User: The target is a LexA family protein from Ralstonia syzygii.

Target sequence: MNQKSLPLAGERSACPSFTDKQGQYLAFIWAYHLINGRAPAERDMQRFFGVTAPSVHHMVLNLERDGLLRRQAGIARSIELLVDHNCLPVLQPTQTVITSVLRY

Starting antibody Fv, numbered sequentially along each chain: VH: QVQLQQSAAELARPGASVKMSCKASGYTFTEYAMHWIKQRPGQGLEWIGYILPKYRFIEYNQKFRDKTTLTADKSSSTAYMQLSSLTSEDSAVYYCARNQNKVAGLAYWGQGTLVTVSA VL: QAVVTQESALTTSPGETVTLTCRSSTGAVTEDHQVNWVQEKPDHLFTGLIGGTSIRLPGVPARFSGSLIGDKAALTITGAQTEDEAIYFCALWEDSDLVFGGGTKLTVL

The predicted pose of the binder on its target:
Amino acid sequence: MNQKSLPLAGERSACPSFTDKQGQYLAFIWAYHLINGRAPAERDMQRFFGVTAPSVHHMVLNLERDGLLRRQAGIARSIELLVDHNCLPVLQPTQTVITSVLRY
Amino acid sequence: QVQLQQSAAELARPGASVKMSCKASGYTFTEYAMHWIKQRPGQGLEWIGYILPKYRFIEYNQKFRDKTTLTADKSSSTAYMQLSSLTSEDSAVYYCARNQNKVAGLAYWGQGTLVTVSA
Amino acid sequence: QAVVTQESALTTSPGETVTLTCRSSTGAVTEDHQVNWVQEKPDHLFTGLIGGTSIRLPGVPARFSGSLIGDKAALTITGAQTEDEAIYFCALWEDSDLVFGGGTKLTVL
Repeated sequence: MNQKSLPLAGERSACPSFTDKQGQYLAFIWAYHLINGRAPAERDMQRFFGVTAPSVHHMVLNLERDGLLRRQAGIARSIELLVDHNCLPVLQPTQTVITSVLRY
Repeated sequence: QVQLQQSAAELARPGASVKMSCKASGYTFTEYAMHWIKQRPGQGLEWIGYILPKYRFIEYNQKFRDKTTLTADKSSSTAYMQLSSLTSEDSAVYYCARNQNKVAGLAYWGQGTLVTVSA
Repeated sequence: QAVVTQESALTTSPGETVTLTCRSSTGAVTEDHQVNWVQEKPDHLFTGLIGGTSIRLPGVPARFSGSLIGDKAALTITGAQTEDEAIYFCALWEDSDLVFGGGTKLTVL
């Protein structure tokens, strides 16, 4: 029986394992798509998480390697999540080096 | 019927803070982002940011990042915006508007909350 | 830092087709800007008309349509009605910020 492509009636979707940090990125990617109808660019993740471009890119490659998303290399906004949105965590407040923003 | 009911007008002194509310009804509150928009008298519109309550997903316009705090209470279906360190530049009408998902549209608007900052 | 520019005022007549435009200082308006159009009527009555450049929002009459024309976004009202007299704002998504134009006052005489 095929459990990977579609949950059956009376069965629960299996949630893959991912780290807390991976979960934050997956939740952002889903929420961004829900609001905008398209995948975020890596630049959108840099802005949201307050991290460098190489850091975002490494995380995207990490998520792809772990089978949590797929993408087309060199094509912006091509990320497709491979995790059911019901498996995704709530976004957590994140400390950043921009401390004046964090006082709220 | 989607409805957004905003809190009453605020009168405040410079340096104070105010917190306004936007109570939503007629839809599943947590599934849609709530935008906030500023209009100064005789001026155009400025986007402040949005909150998507389901995931506590918040984005701010860079200009308002140090001025505003967006929150939501899922149990009361109410979005909040707090303005801090008030100046005369903060005197405006502030609107909440519900996102239209998948198109990032500003479909439904509240009636506005007038904030007046005077010495 | 983008500046979004609209006509300050336009006049039309009932039954006519009128087109409002929206231009960005940073270059051509594209689908990536996900253009919004919003109507303001007297007493701060705001209604969303268009999102995603061309998608009519709920309850919006079919006479309103959004498009890209050349380097600009456009709102077209086909068969304007007297109740369409209002101020119309466009807004563009620029670098994750939504940037409003100054608004166009449409008079229907």

All structures and binding outcomes here are computed, and none has been checked by experiment.

The first mutant is heavy E59D + A104S. Glu59 grazes target Phe28 and Phe48, while Ala104 meets target Asn36 and shares a backbone hydrogen bond with Ile35. What happens?

Reply: It is a predicted gain and becomes the reference, the design to beat. Heavy Asp59 forms a salt bridge with target Arg47, and heavy Ser104 adds a hydrogen bond to target Asn36. Either new polar pairing could be responsible.

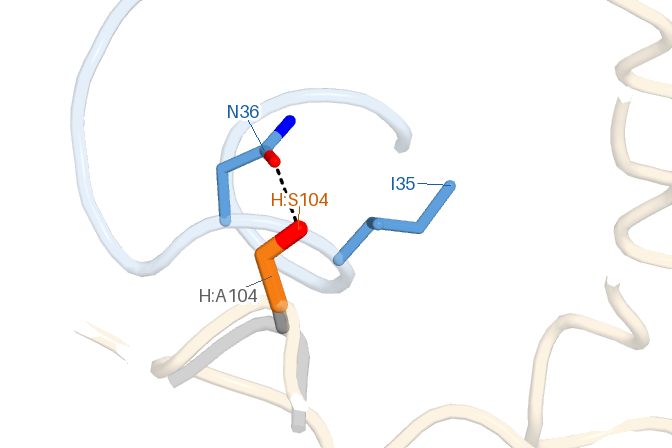
Heavy A104S beside target Ile35 and Asn36, with the old side chain gray, the new one orange and the target blue. The close-ups each come from a single predicted structure, whose polar contacts are dashed; the text counts only contacts that most of the models share.

User: What about heavy Y55F + light S96A? Tyr55, in CDR-H2, lies against target Trp30, hydrogen-bonds to it and pairs backbones with Leu91. Ser96 hydrogen-bonds to target Asp44 and touches Arg47.

Reply: The calculation disfavors it. Both replacements stay in contact, but removing the hydroxyls removes the bonds to target Trp30 and Asp44, which may explain the loss.

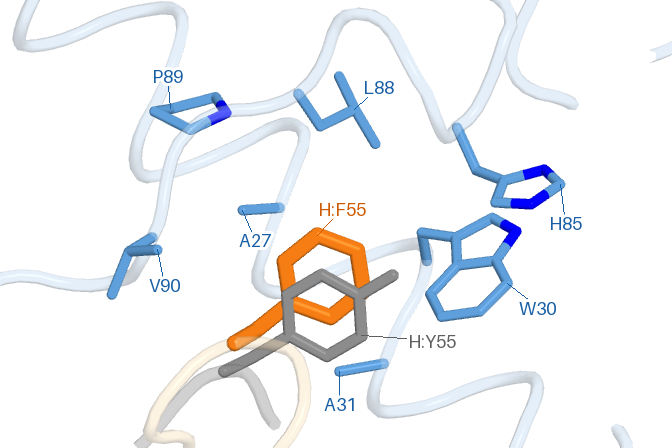
Heavy Y55F near target Trp30, Ala31 and Pro89.

User: Next, heavy Y55W + light E31Q + D97E? Besides Tyr55, this changes Glu31, which skims target Arg38, and Asp97, which forms a salt bridge with target Arg47.

Reply: This is expected to hurt. Heavy Trp55 touches target Trp30 and Leu91 without hydrogen bonds, light Gln31 has no lasting contact, and light Glu97 loses the salt bridge. The antibody shifts and sheds other CDR-H2 contacts, perhaps to accommodate the larger ring.

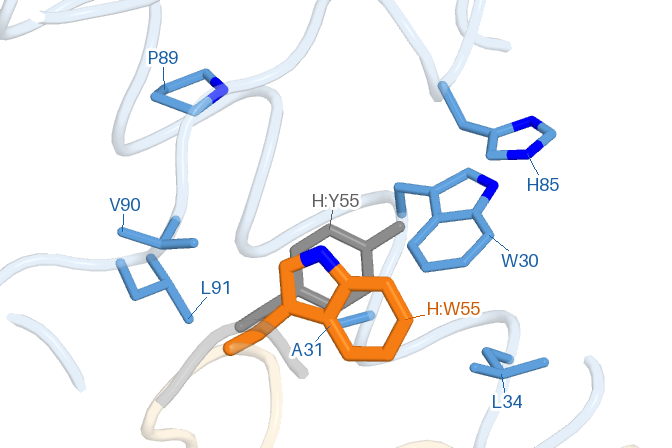
Heavy Y55W near target Trp30, Val90 and Leu91.

User: And heavy Y50R + Y55G + S104Y? Tyr50 rests on target Ile35, Tyr55 on Trp30, and Ser104 bonds to Ile35 and Asn36.

Reply: The prediction is essentially unchanged, so the reference stays. Heavy Gly55 keeps only the backbone bond to target Leu91. However, heavy Arg50 bonds to target Asn36, heavy Tyr104 covers Ile35 and Asn36, and heavy Lys54 reaches Trp30. These additions may offset the missing ring and the contacts lost at heavy Lys102.

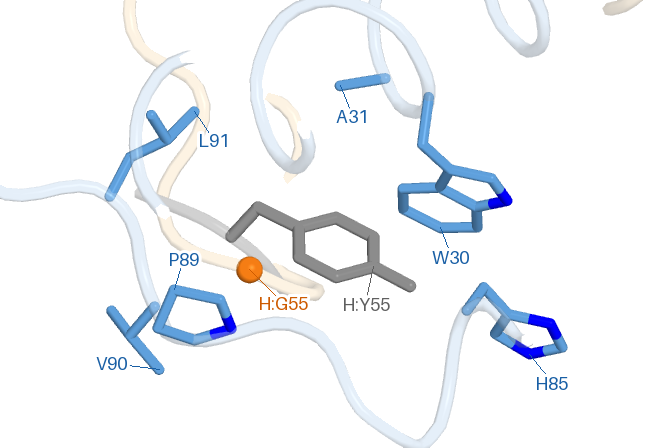
Heavy Y55G near target Trp30 and Leu91.

User: How does heavy F57Y + D59R + light D32G fare? Phe57 sits among target Phe28, Ala31, Ile35, Phe48 and Leu91. Asp59 pairs with target Arg47, and Asp32 with Arg38.

Reply: It gives a large predicted loss. Both salt bridges vanish, and heavy Arg59 puts a positive charge beside target Arg47. Heavy Tyr57 loses target Ala31 and brings a hydroxyl to a greasy patch. All three mutations plausibly contribute.

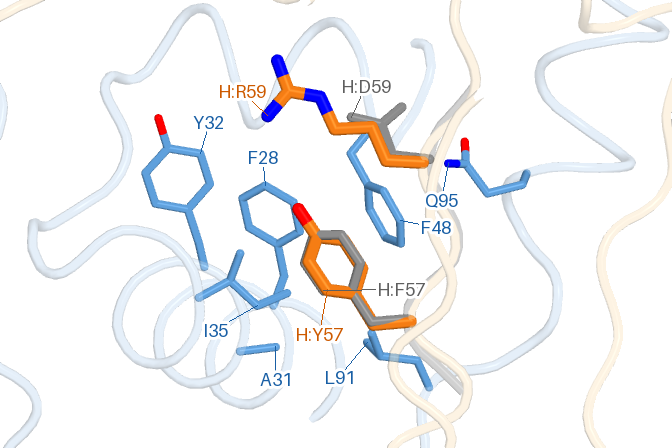
Heavy F57Y + D59R near target Phe28, Ile35, Phe48 and Leu91.

User: What of heavy Y55S + F57Y, changing the rings against target Trp30 and the patch around Phe28?

Reply: The calculation strongly disfavors it. No reliable binding arrangement emerges, so new contacts cannot be read. Shrinking one ring while making its neighbor more polar may undermine the hydrophobic hold of CDR-H2.

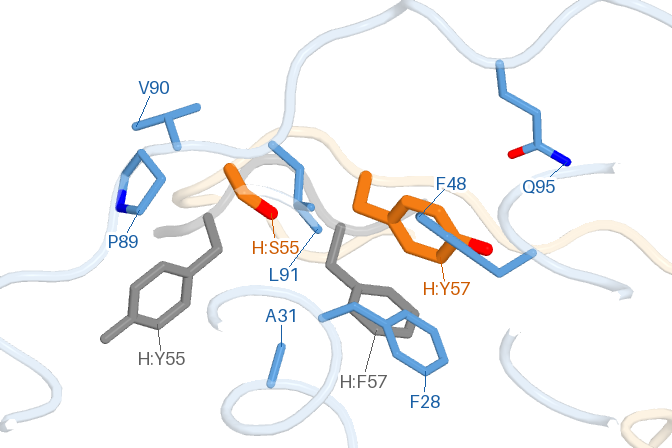
Heavy Y55S + F57Y overlaid on the reference pose, near target Phe28, Phe48 and Leu91.

User: Now heavy K102F + light S96G? Lys102, in CDR-H3, hydrogen-bonds to target His33, touches His33, Leu34 and Gly37, and makes backbone bonds with Leu34 and Ile35. Ser96 still bonds to target Asp44.

Reply: This is expected to help, and it becomes the reference. Heavy Phe102 lies across target His33, Leu34 and Gly37, keeping the backbone bond to Leu34, and heavy Leu52 now reaches Leu34 too. A broad ring probably suits this helix end. Light Gly96 gives up target Asp44, so that bond appears dispensable, though neither mutation is tested alone.

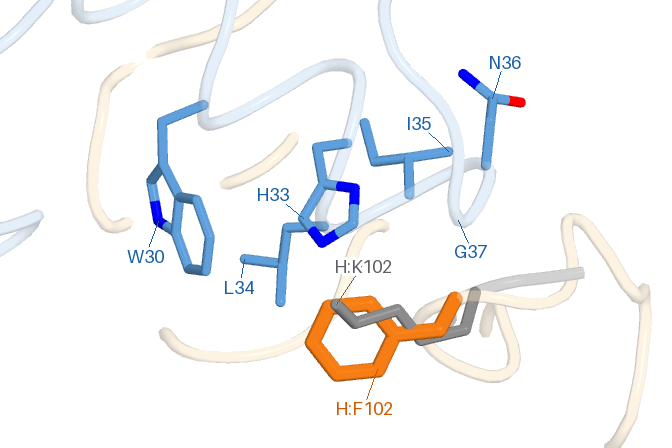
Heavy K102F beside target His33, Leu34 and Gly37.

User: What about heavy L52P + light D95P? Leu52 contacts target Ala31, Leu34 and Ile35. Asp95 has a salt bridge to target Arg43 and a backbone bond to Arg47.

Reply: A large loss is predicted, with no dependable model of the complex. Proline restricts the backbone and lacks an amide hydrogen, so it could distort either loop, besides removing the leucine's reach and the aspartate's charge.

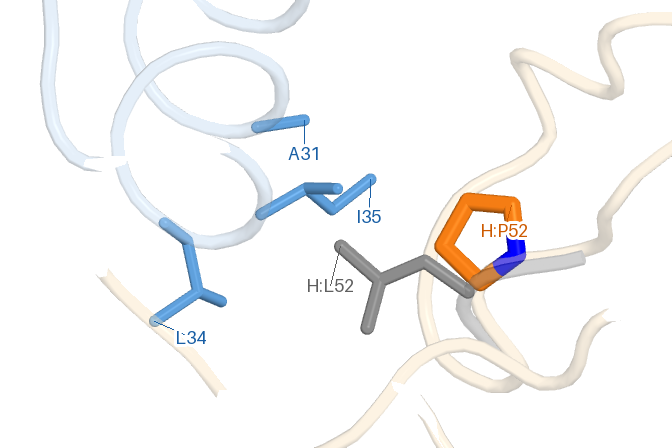
Heavy L52P overlaid on the reference pose, near target Ala31, Leu34 and Ile35.

User: And heavy F57T + light D32Q? Phe57 fills the target's hydrophobic patch, and Asp32 holds target Arg38 by charge and a backbone bond.

Reply: It is expected to hurt badly, and again the antibody cannot be placed with confidence. Threonine is probably too small and polar for the patch, and glutamine cannot form a salt bridge.

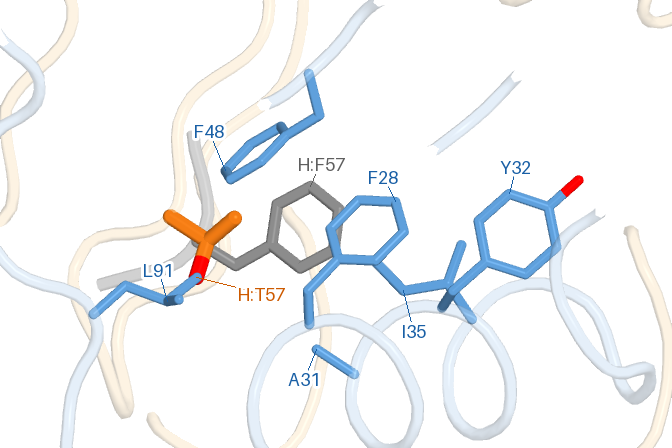
Heavy F57T overlaid on the reference pose, near target Phe28, Ile35 and Phe48.

User: Next is heavy R56N + V103T + light E94D. Arg56 only brushes target Leu91, Val103 skims target Ile35, Asn36 and Gly37, and Glu94 has no stable contact.

Reply: The calculation favors it, and all three mutations enter the reference. The new residues remain just as peripheral. Heavy Asn99 gains contact with target Ile35, while heavy Ser104 loses its hydrogen bond to target Asn36. The contacts do not clearly explain the gain.

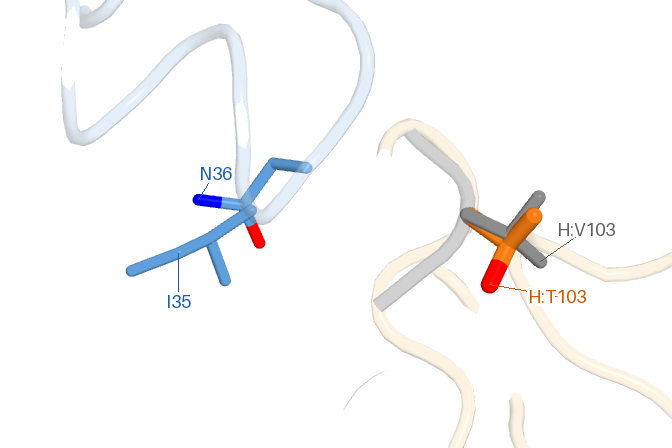
Heavy V103T near target Ile35 and Asn36.

User: What about heavy T103N + light D97M? Thr103 sits at the fringe of target Ile35 through Gly37, and Asp97 pairs with target Arg47.

Reply: The predicted outcome is neutral, and the reference stands. Heavy Asn103 stays marginal, and light Met97 has no lasting contact. That salt bridge seems expendable, perhaps because heavy Asp59 also pairs with target Arg47.

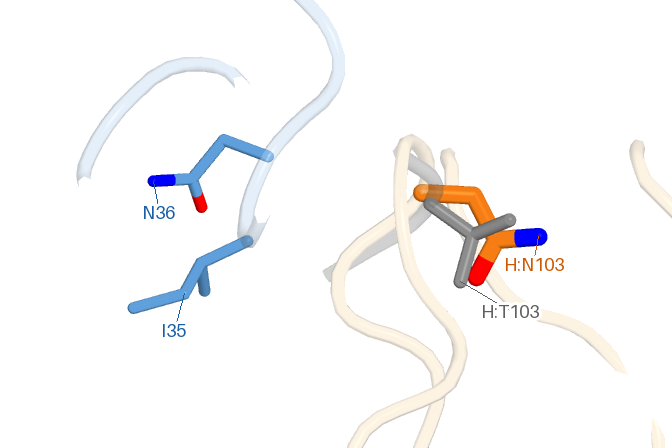
Heavy T103N near target Ile35 and Asn36.

User: Then heavy F102I + light D95L? Phe102 covers target His33, Leu34 and Gly37, and Asp95 pairs with target Arg43.

Reply: That is a predicted loss. Heavy Ile102 keeps target Leu34 and Gly37 but misses His33. Light Leu95 keeps the backbone bond to target Arg47 but loses the salt bridge. Reduced coverage and the missing charge could each matter.

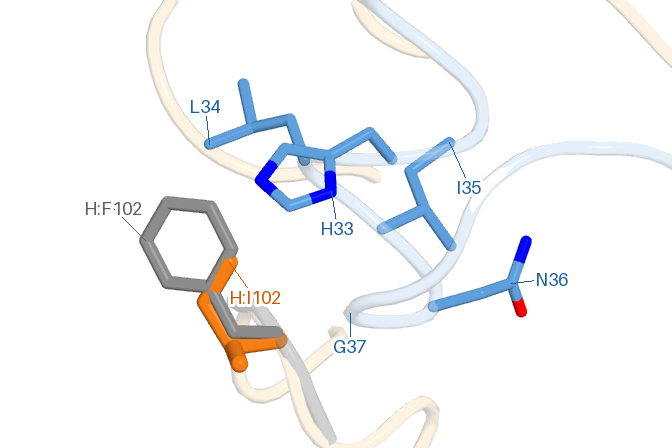
Heavy F102I beside target His33, Leu34 and Gly37.

User: And heavy F102T + light G96Y, replacing the same ring and a glycine whose backbone bonds to target Arg47?

Reply: This one is disfavored by the calculation. Light Tyr96 touches target Arg47 and restores a hydrogen bond to Asp44. But heavy Thr102 retains only target Gly37 and the Leu34 backbone bond, and light Gln34 loses its bond to target Arg38. A small residue at heavy 102 likely covers too little.

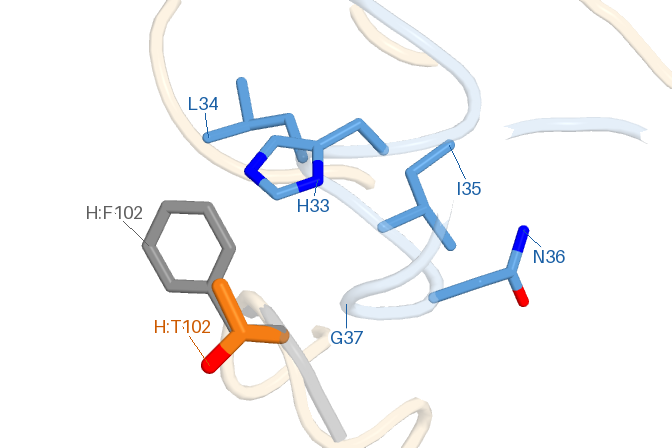
Heavy F102T beside target His33, Leu34 and Gly37.

User: How about heavy Y55M + S104R? Tyr55 bonds to target Trp30 and Leu91, while Ser104 touches target Asn36 and bonds to the Ile35 backbone.

Reply: The predicted loss is large. Heavy Met55 touches target Ala27 and Trp30 but loses the Trp30 hydrogen bond. Heavy Arg104 bonds to target Asn36, yet light Gln34 lets go of target Arg38. Since an earlier mutant tolerates glycine and tyrosine at these positions, the added positive charge may be to blame.

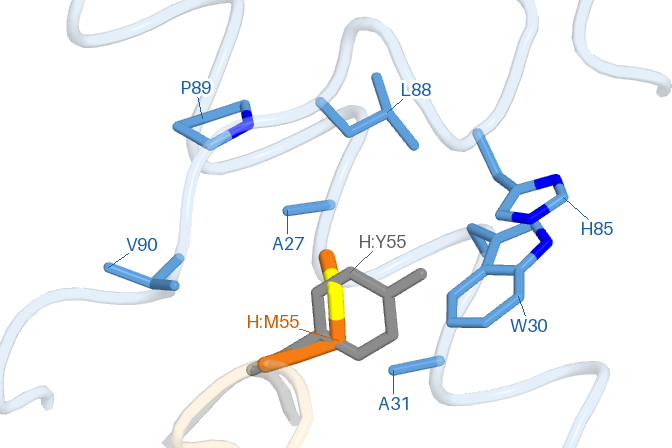
Heavy Y55M near target Ala27 and Trp30.

User: What happens with heavy F57L + D59E + N101L? Phe57 occupies the hydrophobic patch, Asp59 pairs with target Arg47, and Asn101 touches target Leu34.

Reply: The calculation finds little difference, so the reference is kept. Heavy Leu57 still contacts target Phe28, Phe48 and Leu91, heavy Glu59 trades the salt bridge for contact with Phe48, and heavy Leu101 stays on Leu34. Leucine apparently preserves enough nonpolar contact, and new bonds from heavy Asn56 and Thr103 to the target backbone may compensate.

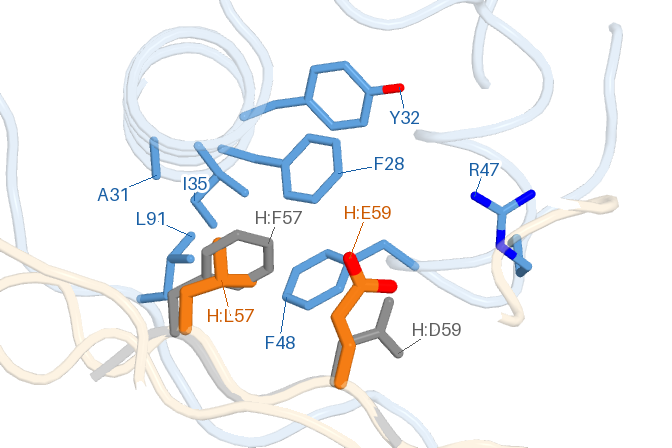
Heavy F57L + D59E near target Phe28, Arg47, Phe48 and Leu91.

User: Which design is best overall, and what does this target want?

Reply: The best carries heavy R56N + E59D + K102F + V103T + A104S and light E94D + S96G, a large predicted gain over the start.

Final sequence: VH: QVQLQQSAAELARPGASVKMSCKASGYTFTEYAMHWIKQRPGQGLEWIGYILPKYNFIDYNQKFRDKTTLTADKSSSTAYMQLSSLTSEDSAVYYCARNQNFTSGLAYWGQGTLVTVSA VL: QAVVTQESALTTSPGETVTLTCRSSTGAVTEDHQVNWVQEKPDHLFTGLIGGTSIRLPGVPARFSGSLIGDKAALTITGAQTEDEAIYFCALWDDGDLVFGGGTKLTVL

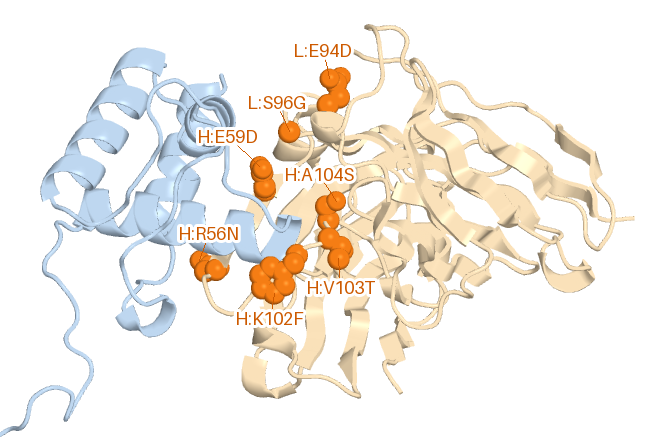
The final complex, with the target pale blue, the antibody pale orange and the mutated side chains as orange spheres.

The predictions favor a heavy chain that surrounds target Leu34 and Ile35 using Ala33, Tyr50, Leu52 and CDR-H3, with backbone bonds from positions 102 and 104. Heavy 57 suits a sizeable nonpolar residue, phenylalanine or possibly leucine, against target Phe28, Phe48 and Leu91. Heavy 102 does best with phenylalanine, and heavy 55 with tyrosine at target Trp30, although glycine passes in one combination.

On the light chain, the predictions favor Asp32 and Gln34 facing target Arg38, and Asp95 facing Arg43. Heavy Asp59 and light Asp97 complement target Arg47, though either bridge can be lost without predicted harm in some mutants.

The disfavored mutants suggest avoiding polar groups at heavy 57, smaller residues at heavy 102, arginine at heavy 59 or 104, proline at heavy 52 or light 95, and loss of charge at light 32 or 95. Every mutant combines mutations, so these preferences are inferences.